Biochemist: The target is a DUF1292 domain-containing protein from the Terrabacteria group: MKVDTIVEMENGENFYIADETVQNGVKYYLANKVDENDEPTTDTKIFKETLDGNDIYLDVVKDESELNYLGAIFLANFSNDLEEEA

The starting nanobody, numbered sequentially along its chain, is: QVQLQESGGGLVQAGGSLRLSCAASGNTFSIRGAGWYRQAPGKERELVAGILDEDIRVYADSVKGRFTISRDNAKNTVYLQMNSLKPEDTAVYYCAVVVTRPGDPRLRYAYWGQGTQVTVSS

The predicted pose of the binder on its target:
Amino acid sequence: MKVDTIVEMENGENFYIADETVQNGVKYYLANKVDENDEPTTDTKIFKETLDGNDIYLDVVKDESELNYLGAIFLANFSNDLEEEA
Amino acid sequence: QVQLQESGGGLVQAGGSLRLSCAASGNTFSIRGAGWYRQAPGKERELVAGILDEDIRVYADSVKGRFTISRDNAKNTVYLQMNSLKPEDTAVYYCAVVVTRPGDPRLRYAYWGQGTQVTVSS
């Protein structure tokens, strides 16, 4: 998946890919569900990328310890990649 | 521009509770992430708690189980409920939010509060 793109899930829901990280060889995405105008909402998920041969699967991360770990990483990324309003 | 108004700090006895609030106001924006940081004299600023969504919340080990971060999207306000306070929680607490604006979700802007003193007496 590519950051700054909208992806459609198997259930028909669309998500904006806001950020990515690789941890222990596994790729994760921070994503926001989009509304009918393709604007990101506050409904936020972390997806785990799983490779099965040539197929790529995204699963929602639900484990509390994993969310705490990945959440800290994505929050730190926000602090490092900021624009200034003039 | 976005302005942050922090409130809820003060002096409290050990074992007590405080609730910090951080209200964001300004032209149209959406909060993508928020957190509370603290800095005690002679120490570096540290993340106390952060929130990306209701089920994506982060806590420093020293506050886990005692502090709860939450957010009210209708009010653009972030809260830190601090229970079972200890003297070592004494610090200036800073709210930070990261926002985006409609139509340009790649551009992220951070805003910091001015800080509110929390003092926990023994």

Structural biologist: All structures and changes in binding here are computed predictions, not laboratory measurements.

Biochemist: The first trial puts aspartate in place of Arg32 in CDR1, with histidine in place of Pro105 and asparagine in place of Tyr109 in CDR3. What do the originals touch?

Structural biologist: On the target, Arg32 meets Pro40, Pro105 meets Tyr16 and Pro40, and Tyr109 lies along Glu83 to Glu85. The mutations are predicted to destabilize the complex greatly. His105 keeps proline's partners, but Asp32 only grazes the target, Asn109 loses its hold, and binder Arg101 loses its salt bridge to target Glu85. No single mutation can be blamed.

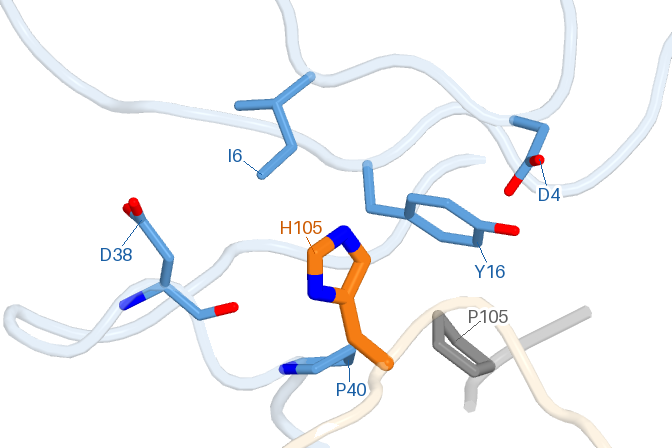
Histidine in place of Pro105 near target Tyr16, Asp38 and Pro40, with the old side chain gray, the new one orange and target residues blue. Throughout, dashed lines are the polar contacts of just the one model drawn; the text follows the consensus of the predictions, so the two can differ.

Biochemist: What about aspartate in place of Ser30 in CDR1?

Structural biologist: The serine just brushes target Thr42. This mutation is predicted to stabilize the complex, giving a new incumbent. Asp30 finds no lasting partner, and although binder Leu52 gains target Gly71, other contacts disappear, so the contacts don't explain the gain.

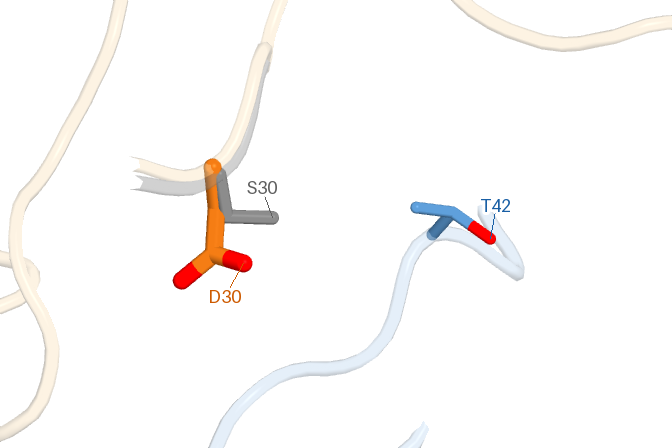
Aspartate in place of Ser30, with target Thr42.

Biochemist: Next come isoleucine in place of that Asp30 and asparagine in place of Arg32.

Structural biologist: Asp30 has no partner, while Arg32 now hydrogen-bonds to the target backbone at Pro40 and Thr41 and touches Pro40 and Phe78. The pair is predicted to stabilize the complex and is carried forward. Ile30 rests on the target's Pro40 to Thr42 loop, and binder Asn32 keeps the Thr41 bond and meets the target's own Asn32. Nonpolar packing beside a backbone bond plausibly suits this loop, though the credit is shared.

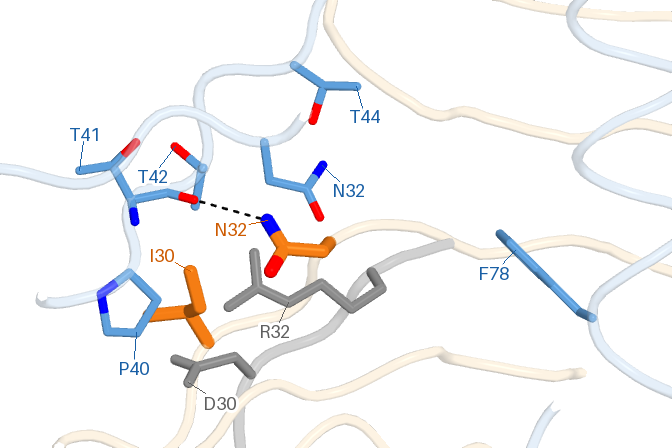
Isoleucine in place of Asp30 and asparagine in place of Arg32, with target Pro40, Thr41 and Thr42.

Biochemist: And serine in place of binder Asn32, leucine in place of Asp55 in CDR2, and methionine in place of Val98 in CDR3?

Structural biologist: Asn32 makes the contacts just described, Asp55 skims target Leu67, and Val98 sits against target Phe78 and Leu82. A large destabilization is predicted. No reliable binding arrangement emerges, leaving the cause open.

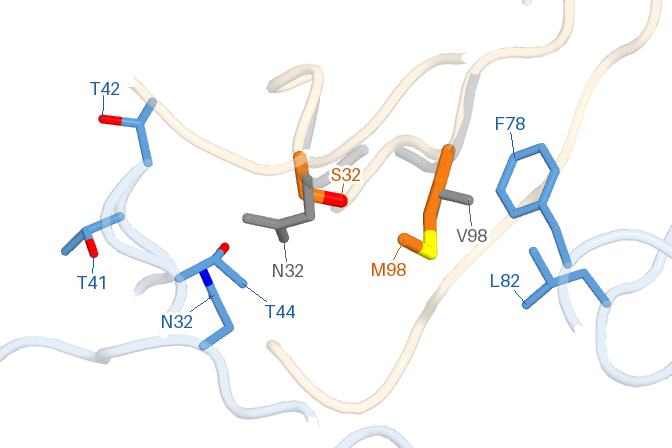
Serine in place of Asn32 and methionine in place of Val98, with target Thr41, Phe78 and Leu82.

Biochemist: How does asparagine in place of Thr28 fare?

Structural biologist: This CDR1 threonine has no consistent contact with the target. Predicted stability is essentially unchanged, and the incumbent stays. Asparagine makes no lasting contact either, which probably explains the indifference.

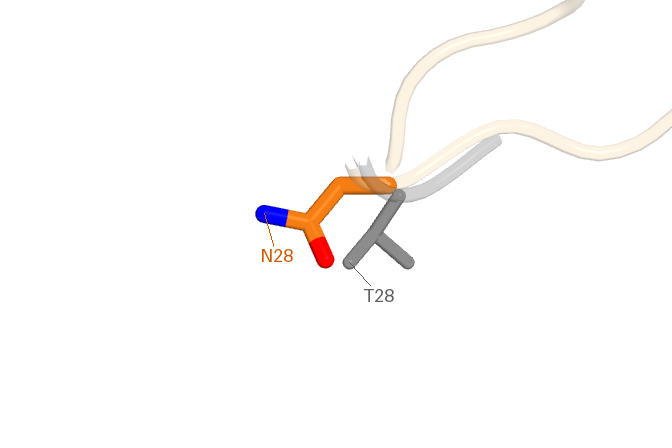
Asparagine in place of Thr28, with no target residue close enough to draw.

Biochemist: In CDR2, take phenylalanine in place of Leu52 and threonine in place of Arg57.

Structural biologist: Leu52 lies against the target's helical Leu75 and Phe78 and makes a backbone hydrogen bond to Thr44. Arg57 is at the fringe, by target Asn68. Together, the mutations are predicted to destabilize the complex severely. Phe52 spreads onto target Leu30, Gly71 and Phe74, and Thr57 remains peripheral, but binder Arg101 loses its salt bridge. This trial alone cannot separate their effects.

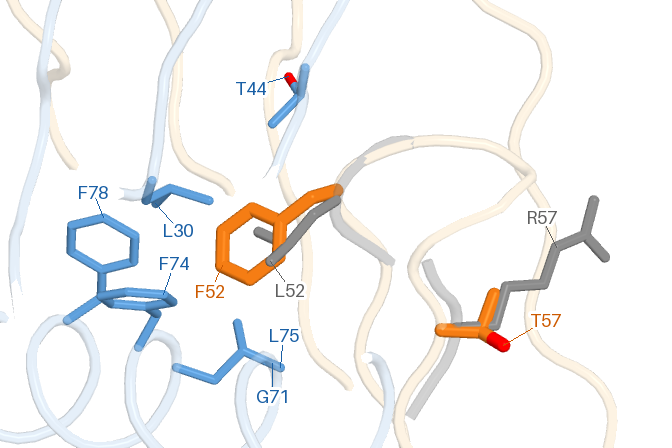
Phenylalanine in place of Leu52 and threonine in place of Arg57, with target Leu30, Phe74, Leu75 and Phe78.

Biochemist: What happens with serine in place of Arg101?

Structural biologist: That CDR3 arginine pairs with target Glu85. The swap is predicted to destabilize the complex, so it is dropped. Ser101 merely brushes target Pro40, and binder Tyr109 lets go of target Glu84 and Glu85. The positive charge probably helps secure the target's acidic tail.

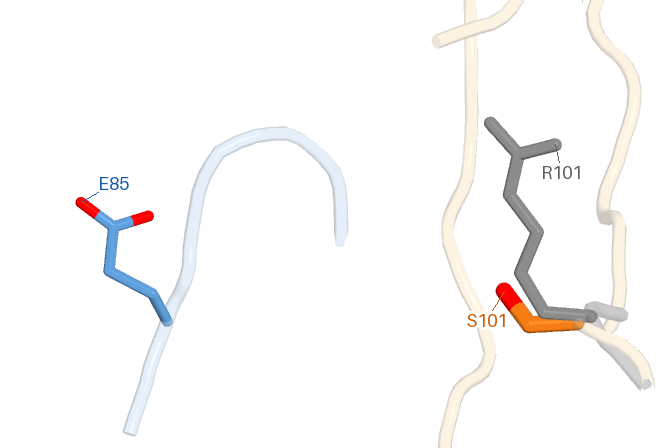
Serine in place of Arg101, with target Glu85.

Biochemist: Now aspartate in place of Gly50 in CDR2, with valine in place of Thr100 and threonine in place of Tyr111 in CDR3.

Structural biologist: On the target, Gly50 grazes Leu75, Thr100 touches Pro40, and Tyr111 leans on Glu84 and hydrogen-bonds to Glu85. The set is predicted to be strongly destabilizing, and its placement is too uncertain to read contacts. A charge beside Leu75 could be costly, as could losing the tyrosine, but both are guesses.

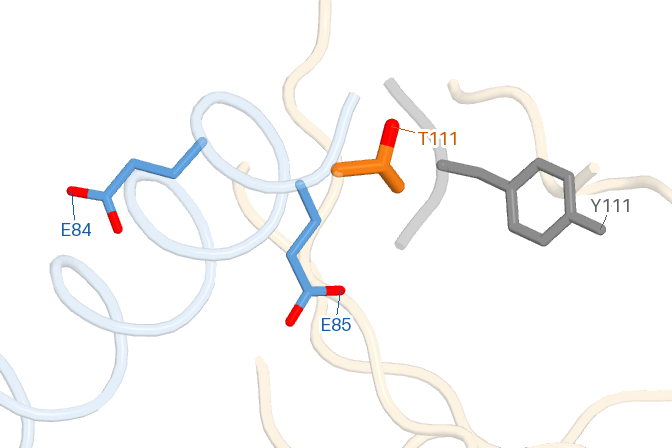
Threonine in place of Tyr111, with target Glu84 and Glu85.

Biochemist: What about phenylalanine in place of Leu52 on its own?

Structural biologist: The leucine, again, contacts target Thr44, Leu75 and Phe78. The complex is predicted to be about as stable as before, and the incumbent remains. The ring adds target Leu30 and Gly71 with no clear benefit. That points to Thr57 as the earlier liability, at least alongside Phe52, although its own contacts don't show why.

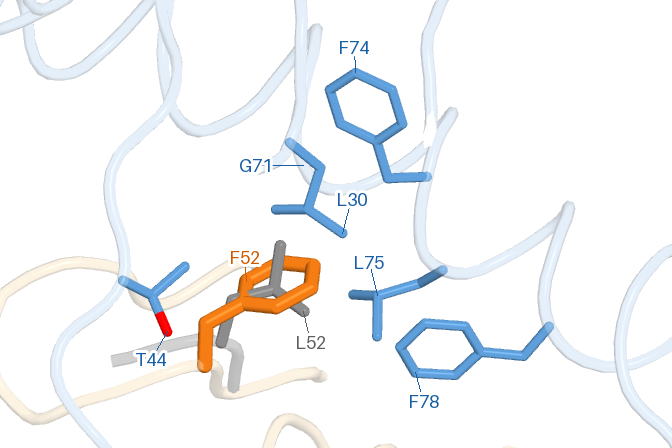
Phenylalanine in place of Leu52, with target Leu30, Thr44, Gly71, Leu75 and Phe78.

Biochemist: Consider asparagine in place of Val58 in CDR2 and glutamate in place of Pro102 in CDR3.

Structural biologist: Val58 covers Asn68, Gly71, Ala72 and Leu75 on the target helix, while Pro102 skirts target Glu39 and Pro40. These mutations are predicted to destabilize the complex sharply. Asn58 retains only Ala72, and Glu102 sits near the like-charged Glu39. Lost nonpolar packing and repulsion could each contribute.

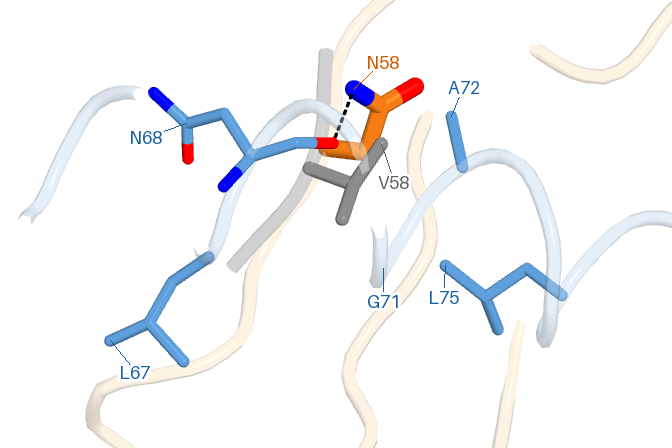
Asparagine in place of Val58, with target Asn68, Gly71, Ala72 and Leu75.

Biochemist: And arginine in place of Pro102?

Structural biologist: The proline only lightly touches target Glu39 and Pro40. The prediction shows no real change in stability, so proline stays. Arginine is just as peripheral and forms no salt bridge, suggesting that an opposite charge nearby is not enough.

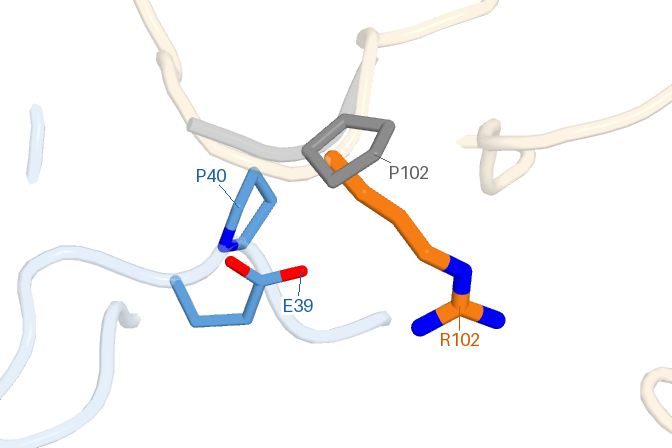
Arginine in place of Pro102, with target Glu39 and Pro40.

Biochemist: Another trial has isoleucine in place of binder Asn32, threonine in place of Arg57 and phenylalanine in place of Val58.

Structural biologist: Asn32 bonds to the target's Thr41 backbone, Arg57 grazes target Asn68, and Val58 covers the helix. The combination is predicted to destabilize the complex heavily. Phe58 keeps valine's partners and adds target Leu67, but Ile32 cannot make the side-chain hydrogen bond, Thr57 has no steady partner, and binder Leu52 slips off target Leu75. Ile32 and Thr57 are suspects, though neither is isolated.

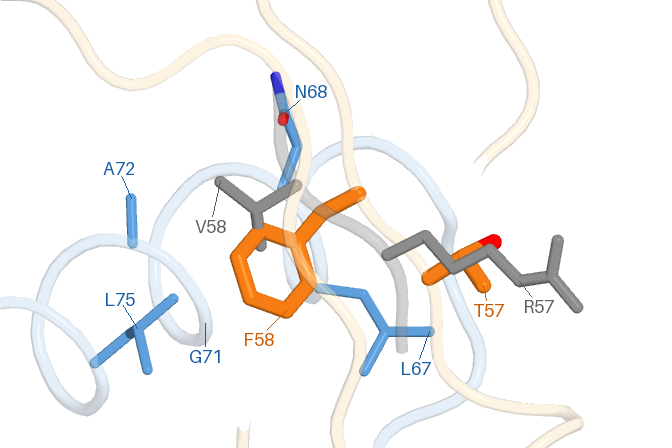
Phenylalanine in place of Val58 and threonine in place of Arg57, with target Leu67, Asn68, Ala72 and Leu75.

Biochemist: What of threonine in place of Ile31 in CDR1, plus tryptophan in place of Arg108 and phenylalanine in place of Tyr111 in CDR3?

Structural biologist: On the target, Ile31 skims Thr42, Arg108 rests on Tyr16, and Tyr111 holds Glu84 and Glu85. Here the predicted destabilization is large. Thr31 stays marginal, and Trp108 reaches target Ala18, Leu30, Asn32 and Phe78. But Phe111, lacking the hydroxyl, loses its grip, and binder Arg101's salt bridge goes too. The new packing may not make up for a loosened tail.

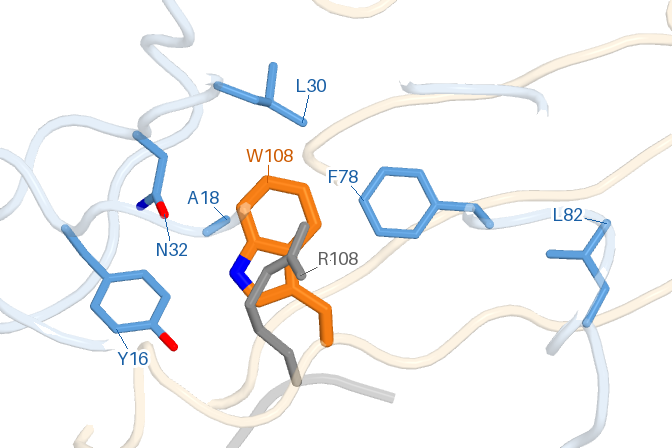
Tryptophan in place of Arg108, with target Tyr16, Ala18, Leu30 and Phe78.

Biochemist: Suppose phenylalanine goes in place of each of Leu52, Val58 and Ala110.

Structural biologist: Leu52 and Val58 sit on the target helix around Leu75. Ala110, in CDR3, touches target Leu82 and shares a backbone hydrogen bond with Glu83. The trio is predicted to stabilize the complex and becomes the incumbent. Phe52 contacts target Leu30, Thr44, Gly71, Phe74, Leu75 and Phe78, while Phe58 keeps valine's partners. Phe110 preserves the backbone bond and adds target Phe78 and Ser79. The rings probably cover this largely nonpolar face more fully. Since Phe52 alone is neutral, the gain seems to need at least one of the others.

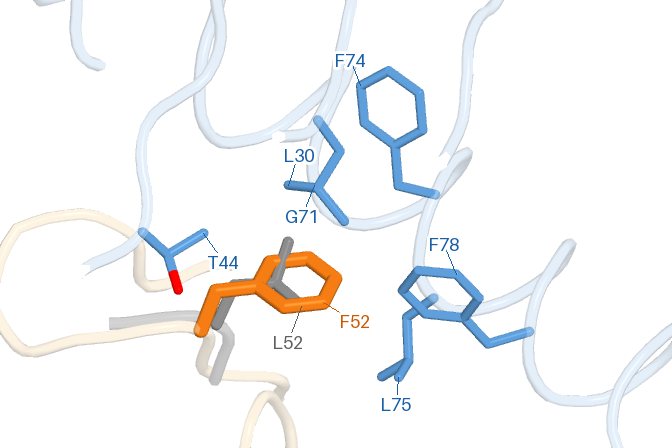
Phenylalanine in place of Leu52, with target Leu30, Phe74, Leu75 and Phe78.

Biochemist: Then tyrosine in place of Phe58 and proline in place of Val98?

Structural biologist: Phe58 lies on target Asn68, Gly71, Ala72 and Leu75, and Val98 on target Phe78. The pair is predicted to destabilize the complex markedly, with no dependable docking. Proline might distort the base of CDR3, or the hydroxyl might fit poorly, but there are no contacts to check.

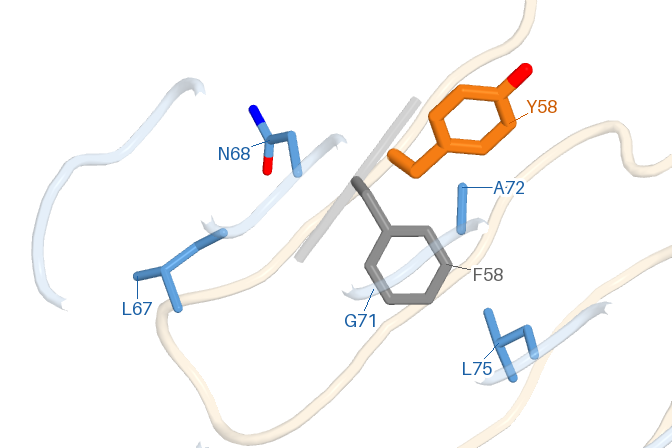
Tyrosine in place of Phe58, with target Asn68, Gly71, Ala72 and Leu75.

Biochemist: And isoleucine in place of Phe52?

Structural biologist: The ring spans from the target's Leu30 and Thr44 to its helix. This mutation is predicted to destabilize the complex greatly. Ile52 keeps target Leu30, Thr44 and Gly71 but misses Phe74, Leu75 and Phe78, and binder Ile56 loses target Thr44 and Lys45. Leucine and phenylalanine both reach Leu75 and Phe78, so isoleucine's branching near the backbone is probably the wrong shape.

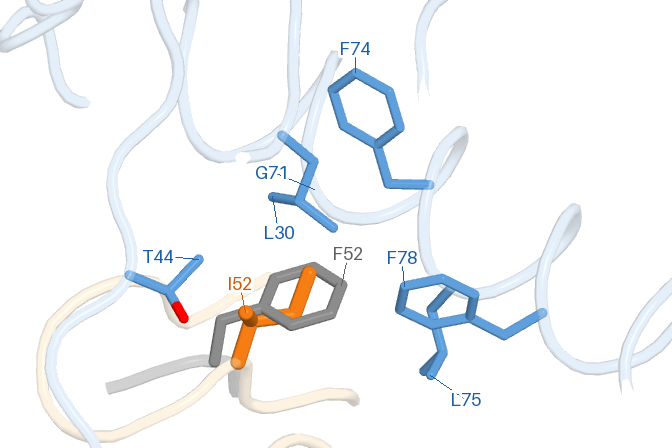
Isoleucine in place of Phe52, with target Leu30, Phe74, Leu75 and Phe78.

Biochemist: Which design is best overall?

Structural biologist: The one carrying Ile30, Asn32, Phe52, Phe58 and Phe110. Its interface is confidently modelled, and its complex is predicted to be far more stable than the starting one: QVQLQESGGGLVQAGGSLRLSCAASGNTFIINGAGWYRQAPGKERELVAGIFDEDIRFYADSVKGRFTISRDNAKNTVYLQMNSLKPEDTAVYYCAVVVTRPGDPRLRYFYWGQGTQVTVSS

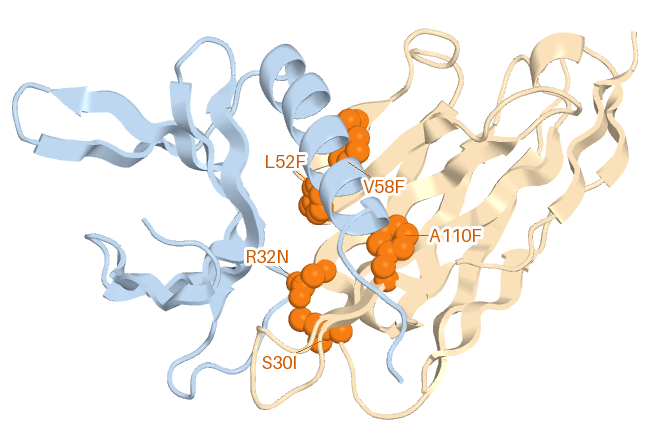
The whole final complex, with the target pale blue, the binder pale orange and side chains that differ from the start as orange spheres.

Biochemist: So what does this target want from a binder?

Structural biologist: The predictions favor nonpolar cover for its helical face from Gly71 to Leu82, supplied by binder Phe52, Phe58, Val98 and Phe110, with Ile56 on the neighboring strand. At the target's Pro40 to Thr42 loop, they favor binder Ile30 for packing together with Asn32 for a backbone hydrogen bond. At the acidic tail, they favor the positive charge of binder Arg101, with Tyr109 and Tyr111 alongside.

They argue against isoleucine at binder position 52, serine at 101 and, at least beside Phe52, threonine at 57. Asparagine at 58, glutamate at 102, replacing Val98 or Tyr111, and aspartate, serine or isoleucine at 32 are less certain hazards, since each appears only in combination. Extra contacts alone do not ensure a predicted gain, and the favored design adds its packing while keeping the salt bridge to target Glu85.